The target is a heavy-metal-associated domain-containing protein from Bacteroidota, and the sequence used here may be just one domain of it.

Target sequence: MKSITSLILTLVFATNILAFTHNNDTNIHQKIEGNIVISDTVKKTYQLEKFTQSCCTGIVEYSLKKNVKGFIKAVSNTKKGQITVWYDSTKSTDKEVKEAINKTPYKVIKEIK

The binder starts as this 83-residue minibinder: MWERIVRLLERLARRFPGDRELREEIEFFRENNFLTKKQAIWASWMFNYVIDRFRERGAERFLRENEGEIEEIRRLFEEMESQ

Backbone model:
Amino acid sequence: MKSITSLILTLVFATNILAFTHNNDTNIHQKIEGNIVISDTVKKTYQLEKFTQSCCTGIVEYSLKKNVKGFIKAVSNTKKGQITVWYDSTKSTDKEVKEAINKTPYKVIKEIK
Amino acid sequence: MWERIVRLLERLARRFPGDRELREEIEFFRENNFLTKKQAIWASWMFNYVIDRFRERGAERFLRENEGEIEEIRRLFEEMESQ
């Protein structure tokens, strides 16, 4: 009776430990992959001509949303005349992003960095 | 059409009175007449950007209540763009 009870408890604990470790690794791995798989997400900052007013941001962001298949989001800094664009590099290229911006009055001057 | 856009967006601004970007966007439409085809295209992009921004912020009731006017404004822009 003591031997059988001890064996059963040992197997259950060992199985639970492996399951807990596996679940933790899987959860950590999935979370890290979710955050790190941003490696297909490219972040670019562009200096734009005449990009100094809040209304300019709507025109540029809409062109990006309409014309760039991999567009994710953009953040504008009209005090510096810059826009930062996140896009999925498996769906879109830097050239396509610049072309979409250049359809607006606010032409790309250069990439920052 | 520009007055219609201004009136629509001013109603939206009364529901979101702290939104400075929206106030600037309204002034853009109030102070500008978009006479060229390219300028009308850019104006339509800004209009759609505003509508999409507020749809994402949960202004669904406003958008539903004004759906007919929004659709007509978009139709007028499409007509101008097809010239």
């Amino acid at each position: 009776m003591k031997s059988i009870t001890s064996l059963i408890l040992t197997l259950v604990f060992a199985t639970n430990i492996l399951a807990f470790t596996h679940n933790n690794d899987t959860n950590i791995h999935q979370k890290i992959e979710g955050n790190i798989v941003i490696s297909d997400t490219v972040k670019k900052t562009y200096q734009l001509e005449k990009f100094t007013q809040s209304c300019c941001t709507g025109i540029v962001e809409y062109s990006l949303k309409k014309n760039v298949k991999g567009f994710i989001k953009a953040v504008s800094n009209t005090k510096k005349g810059q826009i930062t664009v996140w896009y999925d590099s498996t769906k879109s290229t830097d050239k396509e992003v610049k072309e979409a911006i250049n359809k607006t009055p606010y032409k790309v001057i250069k990439e920052i960095k | 059409m520009w007055e219609r856009i201004v009136r629509l967006l001013e109603r939206l601004a009364r529901r979101f009175p702290g939104d400075r970007e929206l106030r600037e966007e309204i002034e853009f439409f109030r102070e500008n007449n978009f006479l060229t085809k390219k300028q009308a295209i850019w104006a339509s992009w800004m209009f759609n950007y505003v509508i999409d921004r507020f749809r994402e912020r949960g202004a669904e009731r406003f958008l539903r209540e004004n759906e007919g006017e929004i659709e007509e404004i978009r139709r007028l822009f499409e007509e101008m763009e097809s010239q």

The site on the target is mostly helical. It runs from Ser54, Cys55 and Cys56 through Gly58, Ile59 and Tyr62 to the polar Ser63, Lys65, Lys66 and Asn67, and takes in Lys103 and the loop residues Thr104 and Pro105. Nothing here is measured: structures and binding effects alike are computational predictions.

Each mutant is compared with its parent, the best design so far. At the outset that is the starting design, which has no reliable placement on the target.

Histidine in place of Asn48 likely makes the binder neither tighter nor looser than its parent, by prediction. The position is in the binder's third helix, but neither version docks convincingly, so there are no contacts to compare. Asn48 stays.

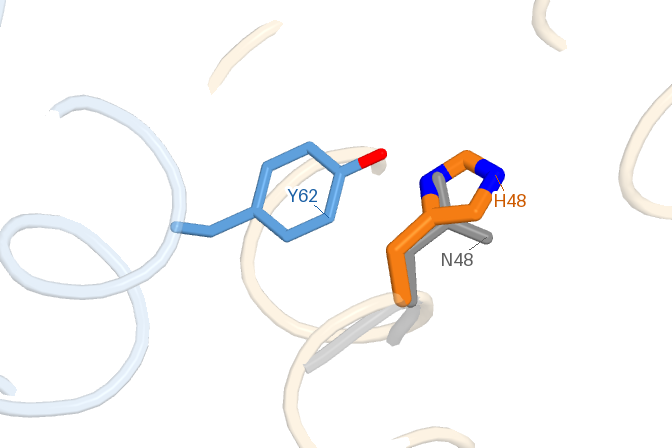
Histidine (orange) in place of Asn48 (gray), with the target's Tyr62 (blue). Dashes in these pictures mark polar contacts in a single prediction; the description keeps to bonds found in a majority of the models.

The mutant with leucine in place of Glu21, modelled in complex with the target, is seemingly a stronger binder. It takes up a definite pose, with Leu21, in the second helix, resting against the target's Ser54. A plausible reading is that leucine is easier to bury there than glutamate, whose charge prefers water. This mutant becomes the parent.

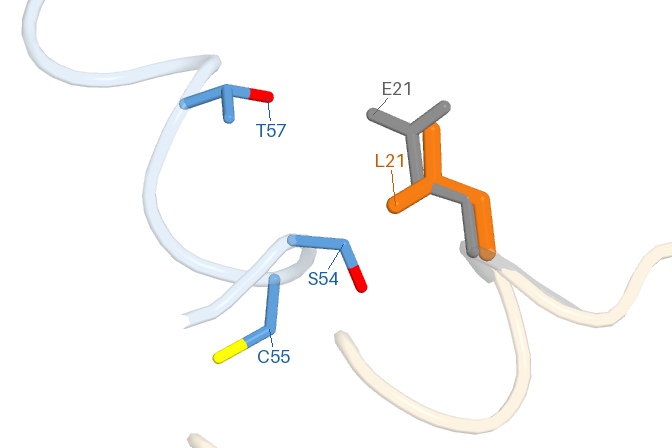
Leucine in place of Glu21, with the target's Ser54, Cys55 and Thr57.

Predicted binding with phenylalanine in place of Asp52 worsens sharply. In the parent, this third-helix aspartate forms a salt bridge with the target's Lys65. Phenylalanine brings bulk and no charge to pair with the lysine, which may be why the mutant has no dependable pose. Asp52 is kept.

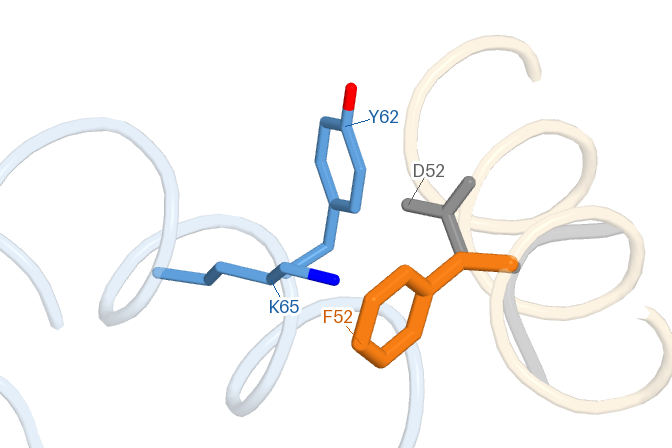
Phenylalanine in place of Asp52, laid onto the parent's pose, with the target's Tyr62 and Lys65.

Histidine in place of Tyr49 is expected to make the binder tighter than its parent. From the third helix, the tyrosine lies against the target's Gly58, Glu61 and Tyr62 and hydrogen bonds to Glu61. Histidine keeps that bond and the contacts with Gly58 and Tyr62, so perhaps the smaller ring simply fits more comfortably. The change is carried forward.

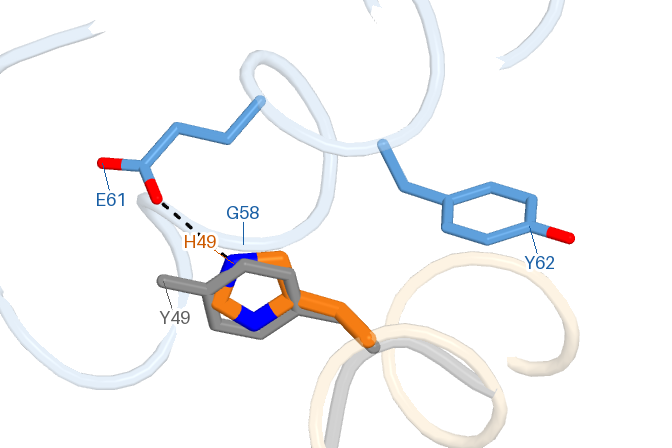
Histidine in place of Tyr49, with the target's Gly58, Glu61 and Tyr62.

Modelled against the target, the mutant with leucine in place of Trp42 looks a far weaker binder. The third-helix tryptophan covers the target's Ile59, Thr104 and Pro105 and donates a hydrogen bond to the backbone of Lys103. Leucine is also hydrophobic, but lacks both the broad ring and the donor, which probably explains why no clear docking survives. The parent stands.

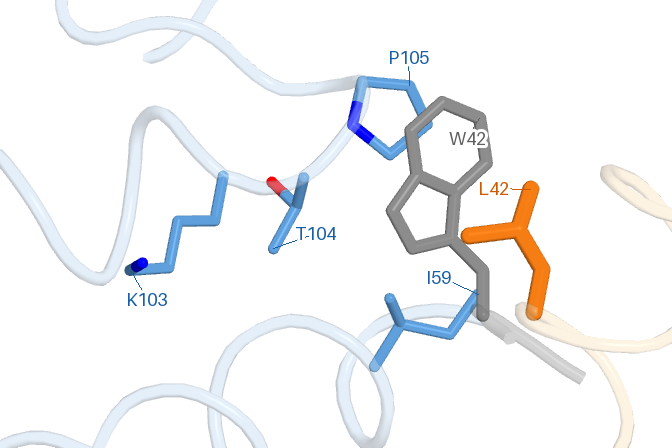
Leucine in place of Trp42, with the target's Ile59, Lys103, Thor104 and Pro105.

Computed binding with leucine in place of His49 falls steeply. Histidine touches the target's Gly58 and Tyr62 and hydrogen bonds to Glu61, whereas the mutant cannot be placed with any certainty. A branched, wholly nonpolar side chain may sit badly on this partly polar surface. The change is dropped.

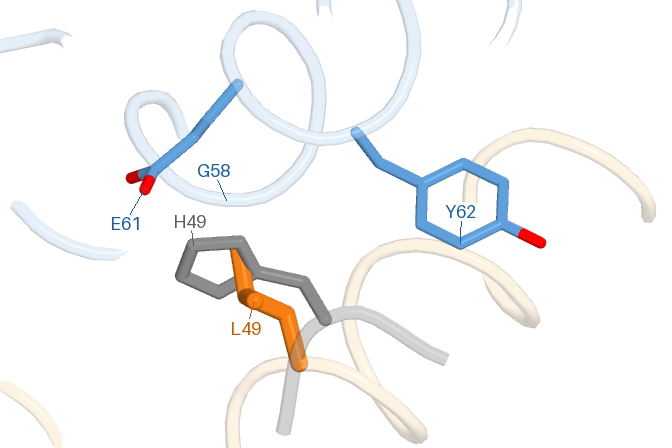
Leucine in place of His49, with the target's Gly58, Glu61 and Tyr62.

Glutamate in place of Gln39 is predicted to leave the binder about as tight as its parent. Neither side chain at this third-helix position keeps up a contact with the target, so the added charge presumably has little to act on. The parent is unchanged.

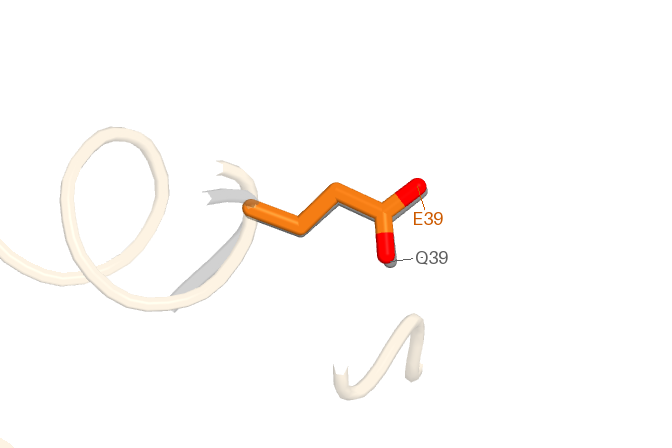
Glutamate in place of Gln39, with no target residue near enough to draw.

The mutant with alanine in place of Leu21 and aspartate in place of Glu25 seems a much weaker binder when modelled. In the parent, these second-helix residues lean on the target's Ser54 and Cys55, respectively, but the mutant finds no settled pose. Both replacements are shorter and may fail to reach, though their effects cannot be separated. Neither is kept.

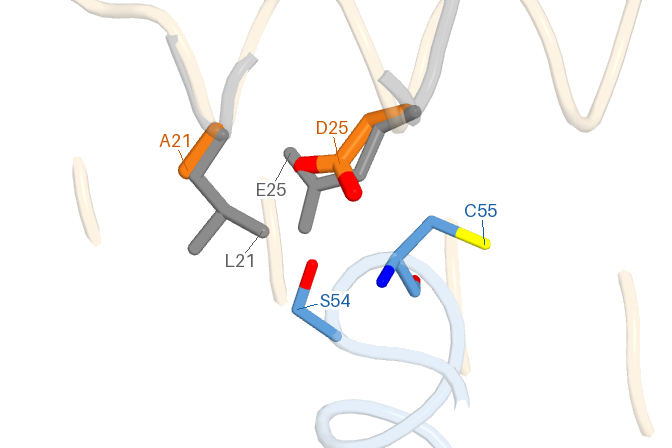
Alanine in place of Leu21 and aspartate in place of Glu25, laid onto the parent's pose, with the target's Ser54 and Cys55.

Predicted binding with glutamine in place of His49 worsens greatly. The pose that puts histidine against the target's Gly58, Glu61 and Tyr62 gives way to an uncertain one. Glutamine can form hydrogen bonds too, so that ability alone is apparently not enough here. The parent stays.

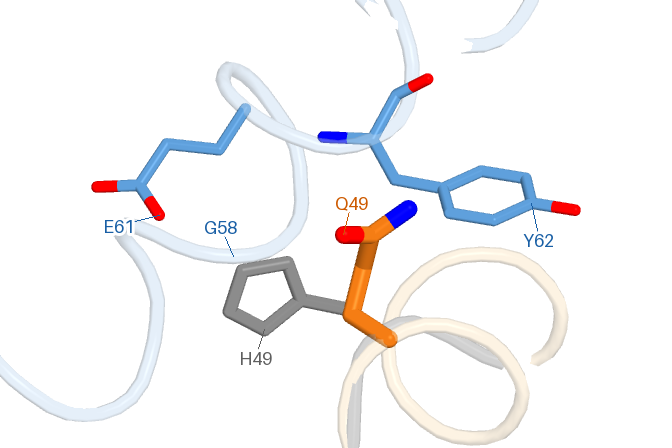
Glutamine in place of His49, laid onto the parent's pose, with the target's Gly58, Glu61 and Tyr62.

Proline in place of Lys37, glutamate in place of Gln39, tyrosine in place of Trp45 and arginine in place of Leu76 are together expected to make the binder tighter. Positions 37 and 39, in the third helix, and 76, in the fourth, have no lasting target contact before or after. Trp45, in the third helix, meets the target's Tyr62, Ser63 and Lys103. Tyrosine keeps the first two, gives up Lys103, adds Ile59 and Lys66, and hydrogen bonds to Asn67.

The pose also shifts, and the binder's Met46 trades the target's Cys55 for Cys56. A ring tipped with a hydroxyl seems suited to a patch that is part greasy and part polar, but no single change can be credited. All four go into the new parent.

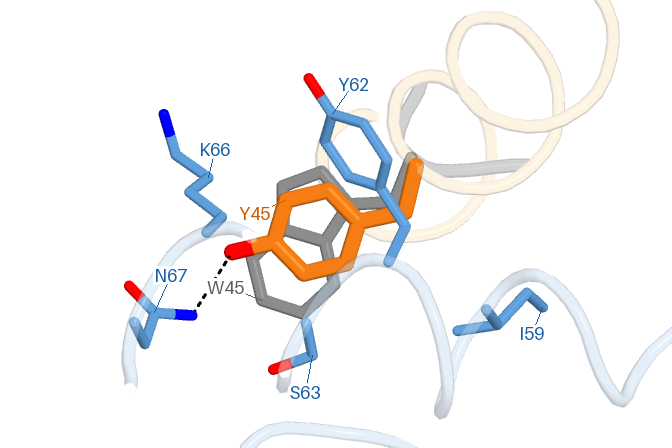
Tyrosine in place of Trp45, with the old binder laid onto the new pose beside the target's Ile59, Tyr62, Ser63, Lys66 and Asn67.

In the modelled complex, the mutant with proline in place of Glu24 appears a far weaker binder. The glutamate's hydrogen bond to the target's Ser54 is replaced by a proline contact with Cys55. The binder's Phe28 gains the target's Ile59, but its Glu25 leaves Cys55 and its His49 loses the bond to Glu61. Proline lacks the backbone NH that a helix relies on, so it may also distort the second helix. Glu24 stays.

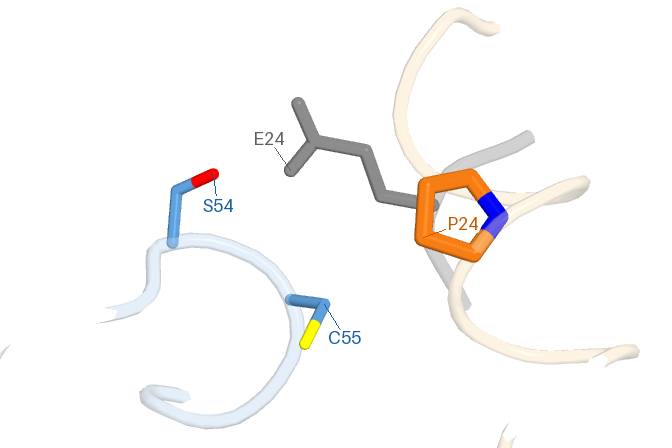
Proline in place of Glu24, with the target's Ser54 and Cys55.

Computed binding with tyrosine in place of Glu25 drops heavily. Glutamate lies against the target's Cys55, which tyrosine only grazes. The binder moves, parting its Leu21, Trp42 and Met46 from the target's Ser54, Ile59 and Cys56, respectively. The ring may be too bulky for the parent's pose, and the change is discarded.

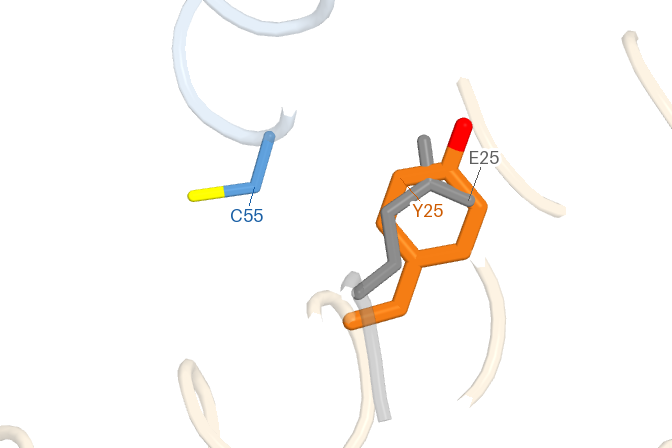
Tyrosine in place of Glu25, with the target's Cys55.

Asparagine in place of Glu24 and methionine in place of Tyr45 are predicted to make the binder much looser, with no trustworthy pose. They remove the side chains that hydrogen bond to the target's Ser54 and Asn67, including the ring spread over Ile59, Tyr62, Ser63 and Lys66. Either loss, or both, could be responsible. The parent is retained.

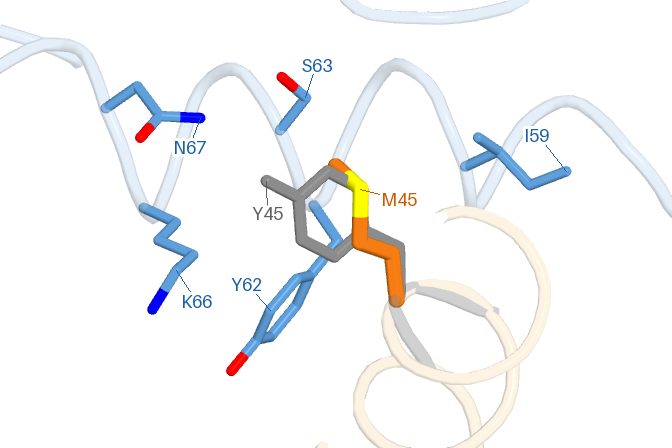
Methionine in place of Tyr45, laid onto the parent's pose, with the target's Ile59, Tyr62, Ser63, Lys66 and Asn67.

The mutant with arginine in place of Glu24, leucine in place of Phe28, and aspartate in place of both Trp42 and Asn48 is, as modelled, seemingly a far weaker binder. All four original residues touch the target: Glu24 at Ser54, Phe28 at Cys55 and Cys56, Trp42 at Ile59 and the stretch from Lys103 to Pro105, and Asn48 at Tyr62. The mutant has no definite placement. Losing tryptophan is a reasonable suspect, given the earlier result with leucine at 42, but the blame cannot be apportioned. None of these changes is kept.

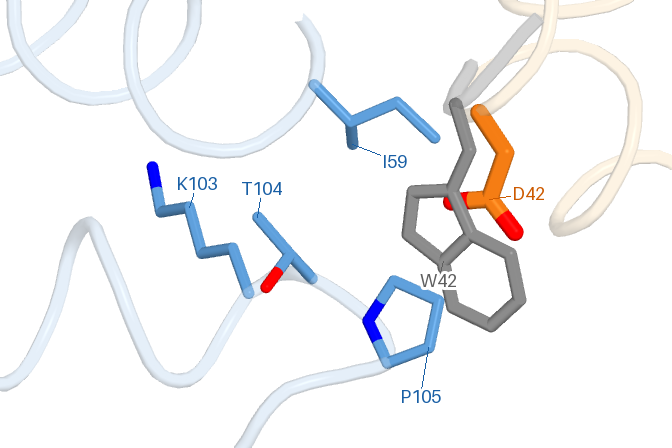
Aspartate in place of Trp42, laid onto the parent's pose, with the target's Ile59, Lys103, Thor104 and Pro105.

Predicted binding with leucine in place of Ile41 and serine in place of His49 improves. Position 41, in the third helix, has no consistent target contact in either form. Serine keeps the target's Gly58 but gives up histidine's contact with Tyr62 and its hydrogen bond to Glu61. The contacts do not explain the gain, and either change could lie behind it, though the Glu61 bond appears dispensable. Both are carried forward.

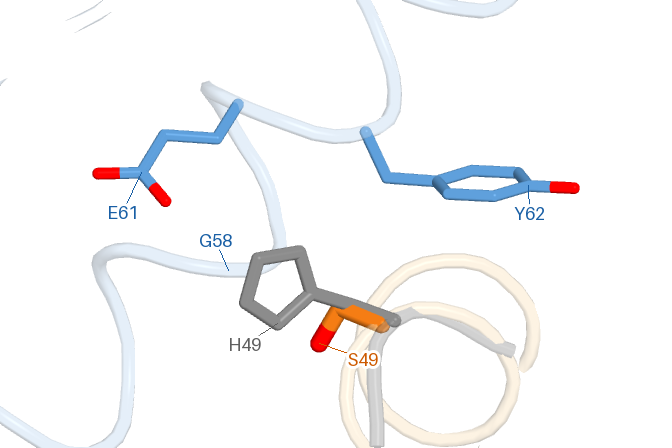
Serine in place of His49, with the target's Gly58, Glu61 and Tyr62.

Tyrosine in place of Phe28 is expected to make the binder neither tighter nor looser. The second-helix phenylalanine sits on the target's Cys55 and Cys56, while tyrosine merely brushes Ile59. That so little follows suggests the ring's cysteine contacts are not essential. Phe28 stays.

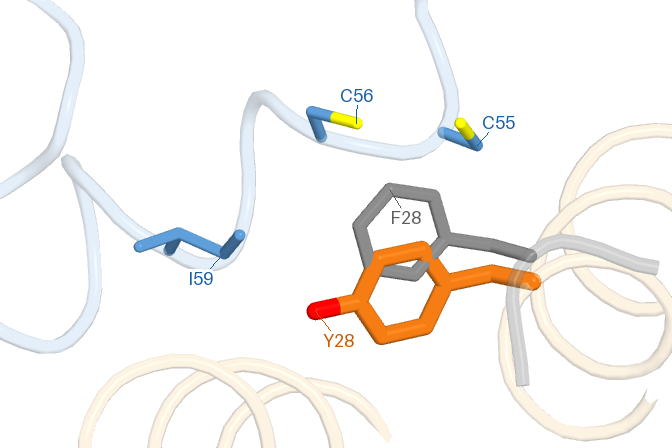
Tyrosine in place of Phe28, with the target's Cys55, Cys56 and Ile59.

The best design overall is therefore the one that adds Leu41 and Ser49 to the earlier Leu21, Pro37, Glu39, Tyr45 and Arg76. It is predicted to bind far better than the starting design, and its interface is modelled with confidence.

Final sequence: MWERIVRLLERLARRFPGDRLLREEIEFFRENNFLTPKEALWASYMFNSVIDRFRERGAERFLRENEGEIEEIRRRFEEMESQ

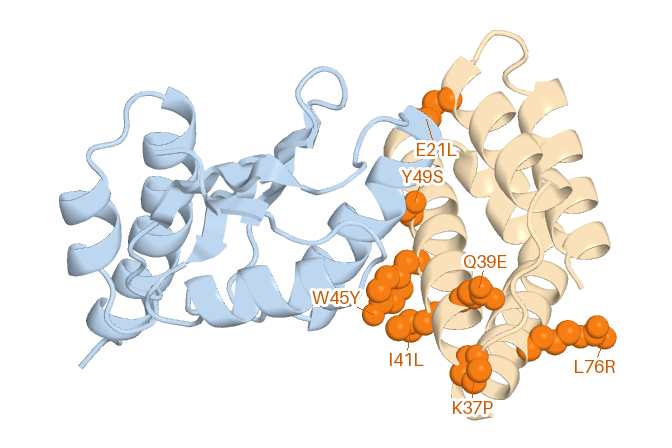
The whole final complex, with the target pale blue, the binder pale orange and the side chains that differ from the start as orange spheres.

Against this target, the predictions favor a binder that presents two helices. The third helix wants tryptophan at 42 to span the target's Ile59 and nearby loop, and aspartate at 52 to pair with Lys65. Between them, the best design uses tyrosine at 45 to lie along the target's helix and bond to Asn67, with Met46 on the target's Cys56 and Ile59 and Asn48 on its Tyr62. Binder position 49, facing Gly58, follows no simple rule: histidine is favored over tyrosine, and serine does well alongside Leu41.

The second helix covers the target's Ser54 and paired cysteines. There the predictions favor leucine at 21 and glutamates at 24 and 25, and accept either phenylalanine or tyrosine at 28. They warn against proline at 24, a bulky ring at 25, shortening 21 and 25 together, giving up the tryptophan at 42, leucine or glutamine at 49, and trading the charge at 52 for a hydrophobic ring.